# Designing a minibinder against a Serratia phage NinX family protein

How do you get a small helical protein to cover a patch of large, greasy side chains while also satisfying the polar groups around them? That is the problem posed by our target, a NinX family phage protein from Serratia.

Here is the target sequence, which may be one domain of the protein: MVINTKCLAGKALNWAVAKALDIDMFINPFNEVMEKQPEHGPVRFEPSTNWGQCGPLIEQFEISLQPPTTRHLNFGRGRGRWEKIEHWTAIVPIQHTNQNDLKSIGELEIPNIGRATGPTPLIAICRAVVDAKLGESVTAPNDLLEAWWASVFNNGDIE

And here is our starting minibinder, 63 residues long: SKSEKMLKLFKKANEKDPSDTAEKLISIAEDGIKNGESFSAILKTSMKVPGFEKVFKIIQEQL

Predicted complex (target, then binder):
Amino acid sequence: MVINTKCLAGKALNWAVAKALDIDMFINPFNEVMEKQPEHGPVRFEPSTNWGQCGPLIEQFEISLQPPTTRHLNFGRGRGRWEKIEHWTAIVPIQHTNQNDLKSIGELEIPNIGRATGPTPLIAICRAVVDAKLGESVTAPNDLLEAWWASVFNNGDIE
Amino acid sequence: SKSEKMLKLFKKANEKDPSDTAEKLISIAEDGIKNGESFSAILKTSMKVPGFEKVFKIIQEQL
């Protein structure tokens, strides 16, 4: 089943990160992603909820994180408004010299090979890594679709 | 309930891009809720409907 990377959540997102990282993994009978280990039994791979697994991705991909914030949009002539950003943003930057120095009034946009948002920094990071490595959508196993629905409903993404 | 939330998404998809598939998915969810079927059972039946993938894509575009 094709899932948009921006909509990945829960076990489907964990699976997509394992795929993006080419991790030696399998899916257990409970639809959990299991990372094989050379010297012990496999461990659950759940970077979307586990900082110990998500944190190293920040250094590996040079992640830029932006928290929920309020920012001012300036329309000129003394006009402006405050905009509330209610999500985390994660960016996987382009690493080399052809960076465009695109400045607009009051903002600098970072050139990137992956960008995503999420309700938590871990979800935003994981989606950004998947976006950088696999693109805007992934073909996930159908067994993960129920887990995707459960994660979407629990995160309050549906009114 | 999860089933009622899924029904709302099928209805929203049908409003955006009306289809026989979306109407069948709505009917399956309504009947399943009325009959006390689990969310998992309703979803499994829904995924067997030809063209579910198109409705699922529309749902994701609305999230």
């Amino acid at each position: 089943m094709v899932i948009n990377t921006k909509c990945l959540a829960g076990k489907a997102l964990n699976w997509a990160v394992a795929k993006a990282l080419d991790i030696d993994m399998f899916i257990n009978p409970f639809n959990e992603v299991m990372e094989k280990q050379p010297e012990h039994g496999p461990v659950r791979f759940e970077p979307s909820t586990n900082w110990g697994q998500c944190g190293p991705l920040i250094e590996q991909f040079e992640i830029s994180l932006q928290p929920p914030t309020t920012r001012h949009l300036n329309f000129g002539r003394g006009r402006g408004r405050w905009e509330k950003i209610e999500h985390w943003t994660a960016i996987v930057p382009i690493q080399h010299t052809n960076q465009n120095d695109l400045k607009s009034i009051g903002e600098l946009e970072i050139p990137n090979i992956g960008r995503a948002t999420g309700p938590t920094p871990l979800i935003a990071i994981c989606r950004a890594v998947v976006d950088a490595k696999l693109g805007e959508s992934v073909t996930a196993p159908n067994d993960l679709l129920e887990a995707w629905w459960a994660s979407v409903f629990n995160n309050g993404d549906i009114e | 309930s999860k089933s009622e939330k899924m029904l709302k998404l099928f209805k929203k998809a049908n409003e955006k891009d009306p289809s026989d598939t979306a109407e069948k998915l709505i009917s399956i969810a309504e009947d399943g809720i009325k009959n006390g079927e689990s969310f998992s059972a309703i979803l499994k039946t829904s995924m067997k409907v030809p063209g579910f993938e198109k409705v699922f894509k529309i749902i994701q575009e609305q999230l």

The site is a helical stretch of the target carrying Leu145, Glu146, Trp148, Trp149 and Phe153, alongside an N-terminal strand running from Met1 to Asn4. The binder faces it with its first, third and fourth helices.

Every structure here is computed, and so is every verdict on whether binding rises, falls or holds; nothing is measured. All swaps are in the binder, and each mutant is built on the current lead and compared with it.

## Tyrosine in place of Lys2, arginine in place of Lys12, lysine in place of Glu23

Judged against the starting design, this mutant's predicted hold on the target is firmer. In the first helix, Lys2 touches only the target's Phe153, whereas tyrosine also reaches Ala150 and hydrogen-bonds to Asn154. Arg12 just grazes the target's Glu159, and position 23 stays clear of the interface. The tyrosine is a plausible contributor, but the swaps arrive together. We carry all three forward.

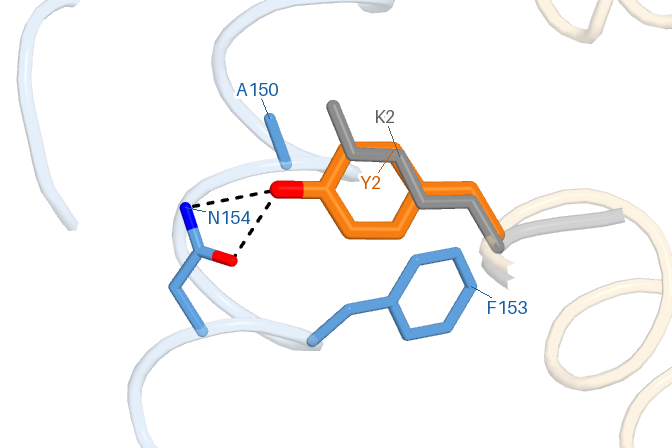
Tyrosine in place of Lys2, with the old side chain gray, the new one orange, and target residues Ala150, Phe153 and Asn154 blue. Throughout, dashed lines are the polar contacts of just the one model drawn; the description keeps to bonds found in a majority of the models.

## Phenylalanine in place of Met6, histidine in place of Phe39, glutamate in place of Gln60

Predicted binding deteriorates sharply, and the model cannot place this mutant reliably. In the lead, Met6 and Phe39 both cover the target's Trp149, while Gln60 hydrogen-bonds to the backbone of target Val2 and Asn4. Glutamate lacks glutamine's hydrogen-bond donor and histidine is more polar than phenylalanine, so either could be costly.

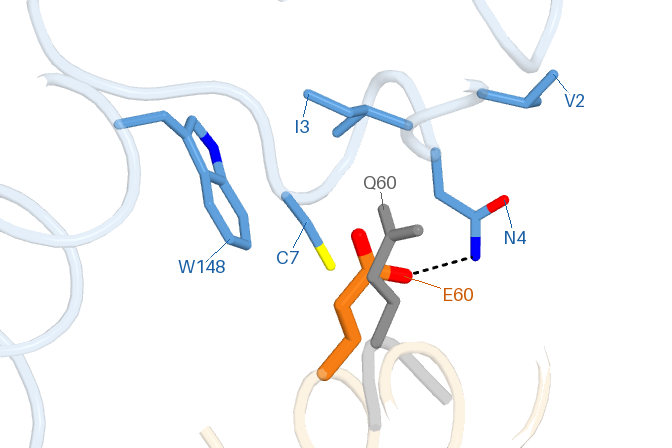
Glutamate in place of Gln60, with target residues Val2, Ile3, Asn4, Cys7 and Trp148.

## Glutamine in place of Ser40, methionine in place of Gln60

Per the model, these swaps probably impair recognition severely, and no trustworthy complex emerges. Both disturb polar links: Ser40 bonds to the target's Glu146, and Gln60 to its strand. Methionine is about glutamine's size but has no amide, which suggests that filling the space may not be enough.

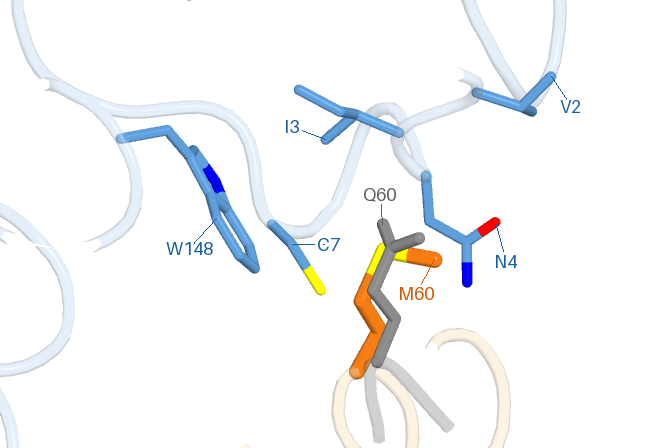
Methionine in place of Gln60, with target residues Val2, Ile3, Asn4, Cys7 and Trp148.

## Phenylalanine in place of Tyr2, lysine in place of Arg12

Against the current lead, the predicted hold is neither firmer nor looser. Phenylalanine still lies against the target's Ala150 and Phe153 but loses the bond to Asn154, and Lys12 gives up a faint brush with Glu159. Neither lost contact appears to matter much. We keep the lead.

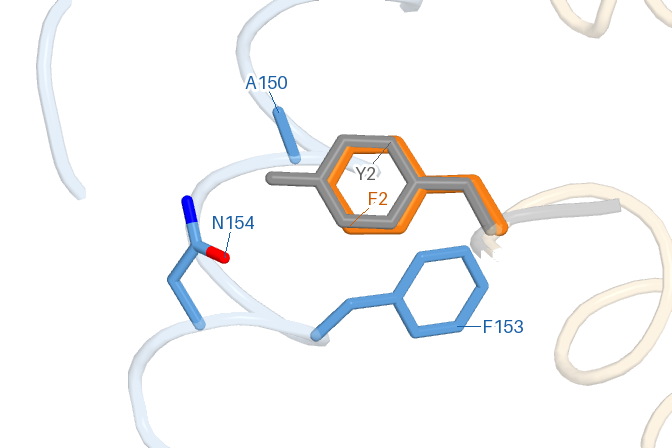
Phenylalanine in place of Tyr2, with target residues Ala150, Phe153 and Asn154.

## Phenylalanine in place of Tyr2, methionine in place of Leu43, glutamine in place of Glu53

Computed binding remains comparable, so the lead stands. Phe2 again forgoes the hydrogen bond. In the third helix, Met43 keeps leucine's contacts with target Glu146 and Trp149 and adds Leu145, so another flexible hydrophobe seems acceptable. Gln53 trades contact with target Met1 for a backbone bond to Val2.

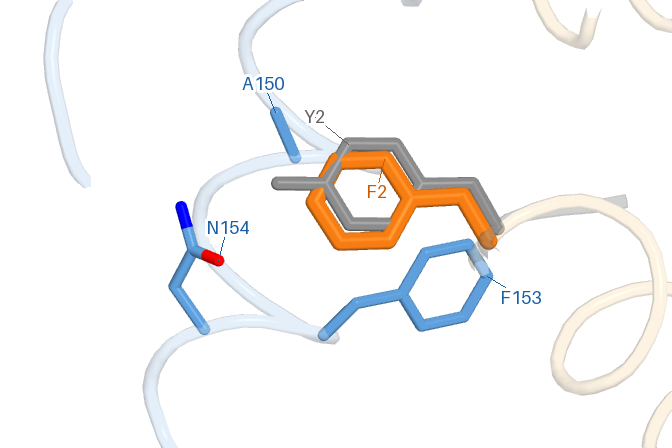
Phenylalanine in place of Tyr2, shown beside the target's Ala150, Phe153 and Asn154.

## Arginine in place of Lys5, arginine in place of Met6, methionine in place of Leu9

The model suggests that recognition probably stays intact, and we keep the lead. Arg5 still rests on the target's Phe153 and Arg6 on Trp149; a long charged side chain can lie along a ring. Met9 retains target Trp149 and Ile158 but loses Phe153.

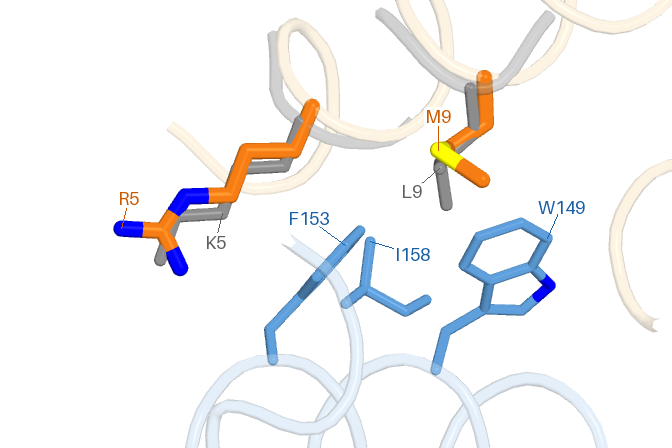
Methionine in place of Leu9 and arginine in place of Lys5, with target residues Trp149, Phe153 and Ile158.

## Tyrosine in place of Met6, phenylalanine in place of Leu9, histidine in place of Phe56

The modelled hold on the target is firmer. Tyr6 extends from the target's Trp149 to Phe153, Phe9 keeps both rings while exchanging Ile158 for Val152, and the binder's Phe10 now meets Trp149 too. In the fourth helix, His56 gives up target Ile3 and Leu145 but hydrogen-bonds to Trp149.

So that tryptophan gains aromatic neighbors and a polar partner at once, and either may help. This mutant becomes the lead.

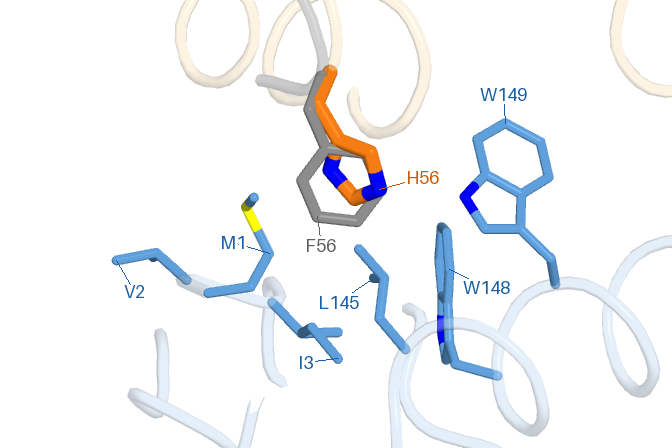
Histidine in place of Phe56, with target residues including Met1, Ile3, Leu145, Trp148 and Trp149.

## Phenylalanine in place of Tyr2, valine in place of Lys8, asparagine in place of Phe9

Predicted binding deteriorates. Small, polar Asn9 keeps the target's Trp149 but loses Val152 and Phe153, and Val8 drops a marginal contact with Ile158. Phe2 retains its packing and adds target Asn154. Since that swap was tolerated earlier, the lost ring at position 9 is the likelier cause.

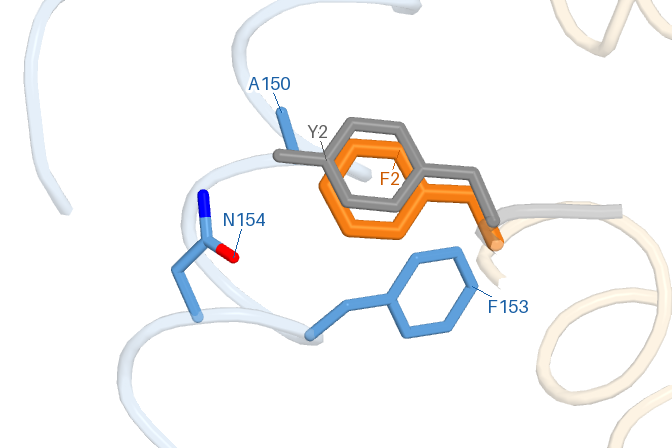
Phenylalanine in place of Tyr2, near target residues Ala150, Phe153 and Asn154.

## Alanine in place of Arg12, phenylalanine in place of Met47

According to the model, recognition probably suffers badly. Position 12 has no lasting target contact before or after. Met47 lies against the target's Asn142 and Leu145, whereas phenylalanine leaves Asn142 for Met1. The binder's Phe10 also loses target Trp149, and its Glu53 loses Met1. Perhaps the rigid ring disturbs the surrounding fit.

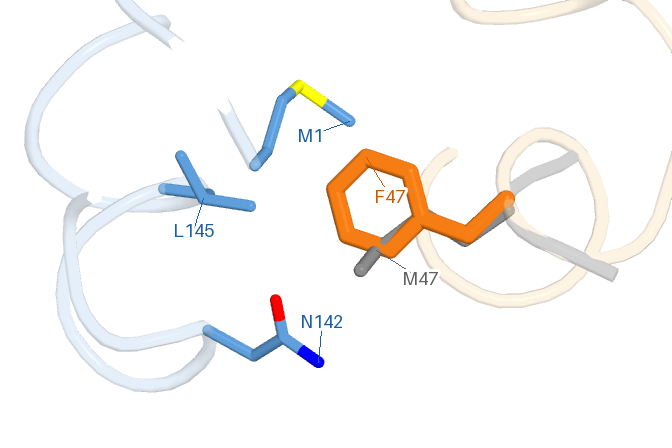
Phenylalanine in place of Met47, with target residues Met1, Asn142 and Leu145.

## Serine in place of Tyr2, glutamine in place of Lys57

Relative to the current lead, the predicted hold is firmer. Serine keeps the target's Phe153 and lets go of Ala150, so a ring seems unnecessary here. Lys57 has no stable target contact, but glutamine hydrogen-bonds to Asn4. That added link to the strand may explain the gain, though it is never tested alone. Both swaps go forward.

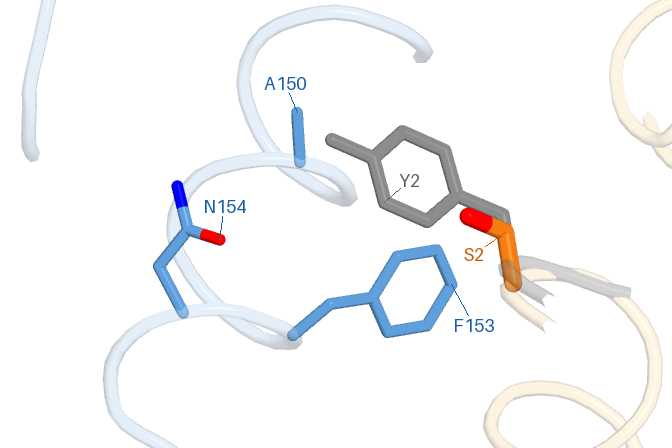
Serine in place of Tyr2, with target residues Ala150, Phe153 and Asn154.

## Methionine in place of Phe9, lysine in place of Leu43, serine in place of Met47

Computed binding falls steeply, with no dependable docking arrangement. In the lead, Phe9 covers target Trp149, Val152 and Ile158, while Leu43 and Met47 both touch Leu145. Methionine at position 9 was tolerated in an earlier background, so suspicion falls on putting a charge and a small hydroxyl into the third helix's greasy face.

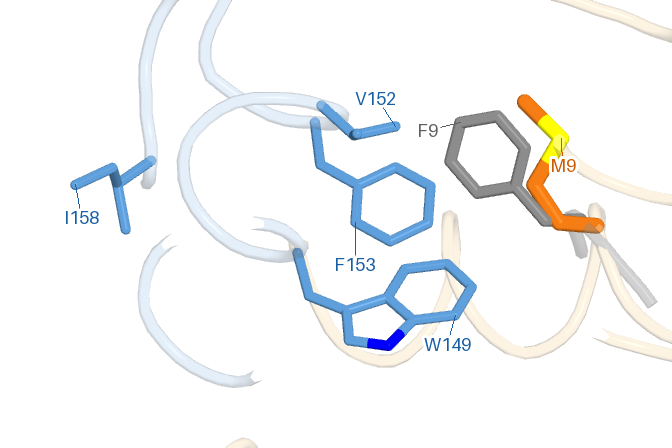
Methionine in place of Phe9, with target residues Trp149, Val152, Phe153 and Ile158.

## Threonine in place of Phe10, tyrosine in place of Phe39, tyrosine in place of Leu63

The model indicates that recognition is probably much impaired, and it leaves the mutant's position uncertain. Threonine removes a ring from beside the target's Trp149. The tyrosines add a hydroxyl to Phe39 and bulk at the binder's tail, where Leu63 meets target Cys7, Trp148 and Val152. We cannot separate these effects.

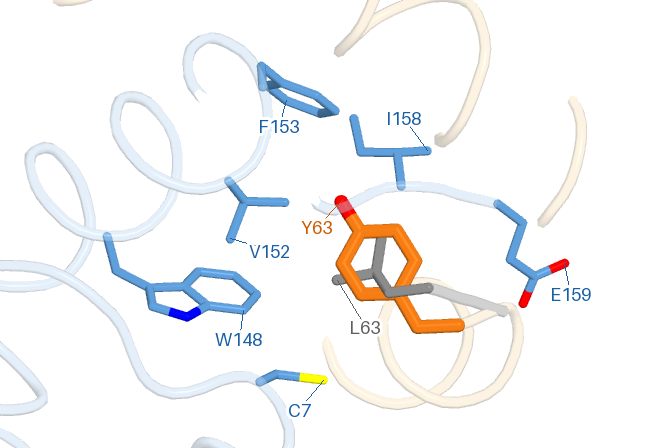
Tyrosine in place of Leu63, with target residues including Cys7, Trp148 and Val152.

## Glutamine in place of Arg12, alanine in place of Leu43, asparagine in place of Gln60

The predicted hold is far looser, and the model settles on no convincing complex. In this lead, Arg12 touches the target's Ile158. Alanine strips away most of the side chain with which Leu43 covers target Leu145, Glu146 and Trp149. Asparagine preserves Gln60's amide but, being one carbon shorter, may not reach the target's backbone.

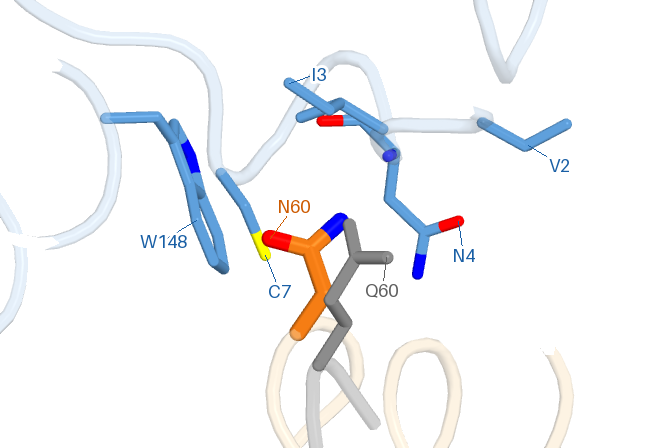
Asparagine in place of Gln60, laid onto the earlier design's pose, with target residues Val2, Ile3, Asn4, Cys7 and Trp148.

## Proline in place of Ser2, leucine in place of Phe9, phenylalanine in place of His56

Modelled binding deteriorates. Pro2 still touches the target's Phe153, but the binder's Tyr6 loses it, and Leu9 loses target Val152. Phe56 regains target Ile3 and Leu145 while forfeiting the hydrogen bond to Trp149. Two of these swaps reverse parts of an earlier gain, supporting Phe9, His56 or both.

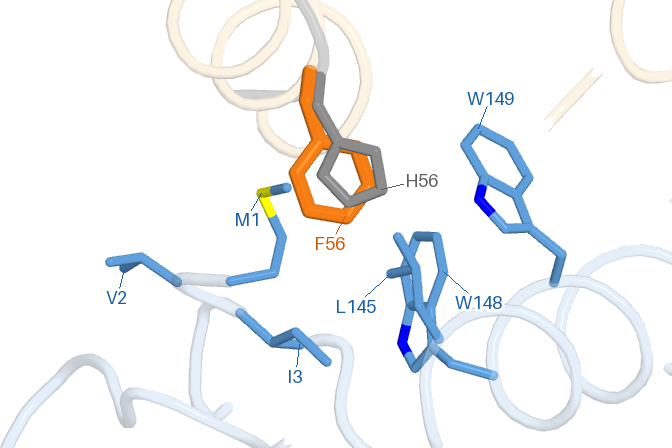
Phenylalanine in place of His56, with target residues including Met1, Ile3, Leu145, Trp148 and Trp149.

## Valine in place of Lys8, lysine in place of Phe39

Per the model, recognition is probably greatly weakened. Val8 loses the lead's contacts with target Ile158 and Glu159. Lys39 abandons target Glu146, Trp149 and Phe153 and bonds to Asn154 instead, while the binder's Phe9 comes off Trp149 and Val152. New backbone bonds from the binder's Lys5 and His56 apparently cannot make up for that packing.

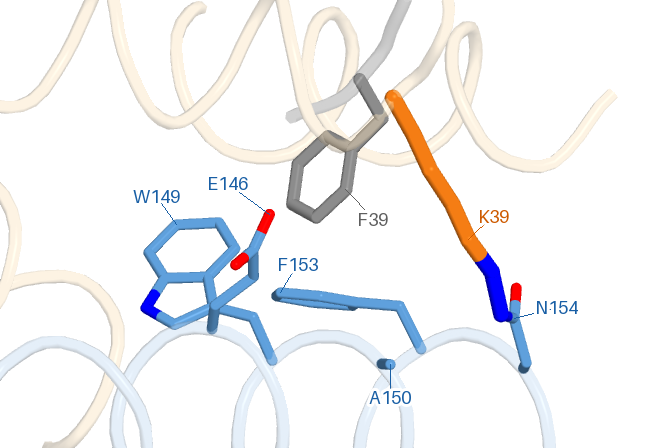
Lysine in place of Phe39, with target residues including Glu146, Trp149, Phe153 and Asn154.

## Glycine in place of Lys5, methionine in place of Phe39, glycine in place of Glu61

Compared with the current lead, the predicted hold is much looser. Met39 keeps only the target's Trp149, Gly5 loses Phe153, and position 61 barely reaches Asn4 either way. Again the binder's Phe9 leaves target Trp149 and Val152, despite new hydrogen bonds elsewhere. That repetition suggests Phe39 helps seat the first helix, although the glycines may also destabilize their helices.

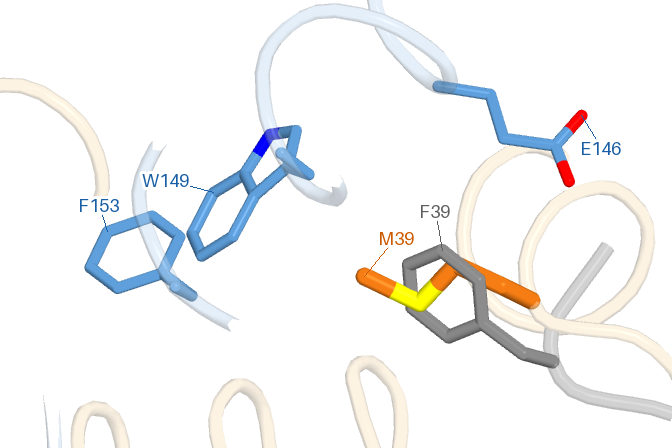
Methionine in place of Phe39, with target residues Glu146, Trp149 and Phe153.

## The best design and what this target wants

The best design overall is the lead that acquired Ser2 and Gln57: SSSEKYLKFFKRANEKDPSDTAKKLISIAEDGIKNGESFSAILKTSMKVPGFEKVHQIIQEQL

It also carries Tyr6, Phe9, Arg12, Lys23 and His56. Its predicted binding is far better than the starting design's, and its interface is modelled with confidence.

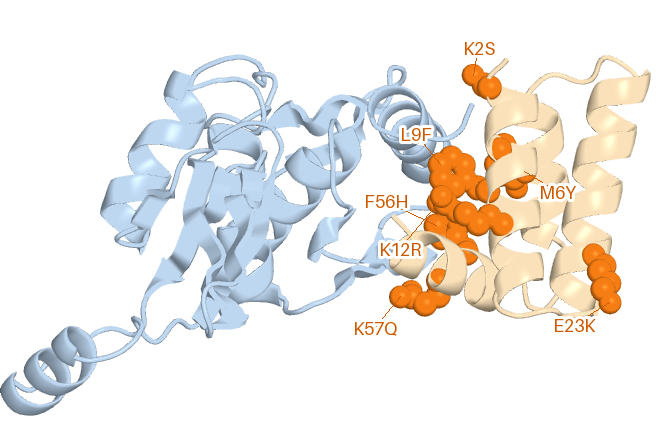
The whole final complex, with the target pale blue, the binder pale orange, and side chains that differ from the start as orange spheres.

Because swaps always come in groups, the lessons for single positions are inferences. The predictions favor surrounding the target's Trp149 with the binder's Tyr6, Phe9, Phe10 and Phe39, with His56 supplying a hydrogen bond. They favor flexible hydrophobes beside target Leu145: leucine or methionine at binder position 43, and methionine at 47. Along the target's strand they favor amides, with Gln60 bonding to the backbone and Gln57 to Asn4. Binder position 2 is more forgiving, while Ser40 and Leu63 are best left as they are on the little evidence we have.

The predictions argue against replacing Phe39 or Gln60, even with close relatives, and against small or charged residues at 43, a ring or serine at 47, and a small polar residue at 9. They favor hydrogen bonds added around the hydrophobic contacts, provided that the packing on the target's Trp149 survives.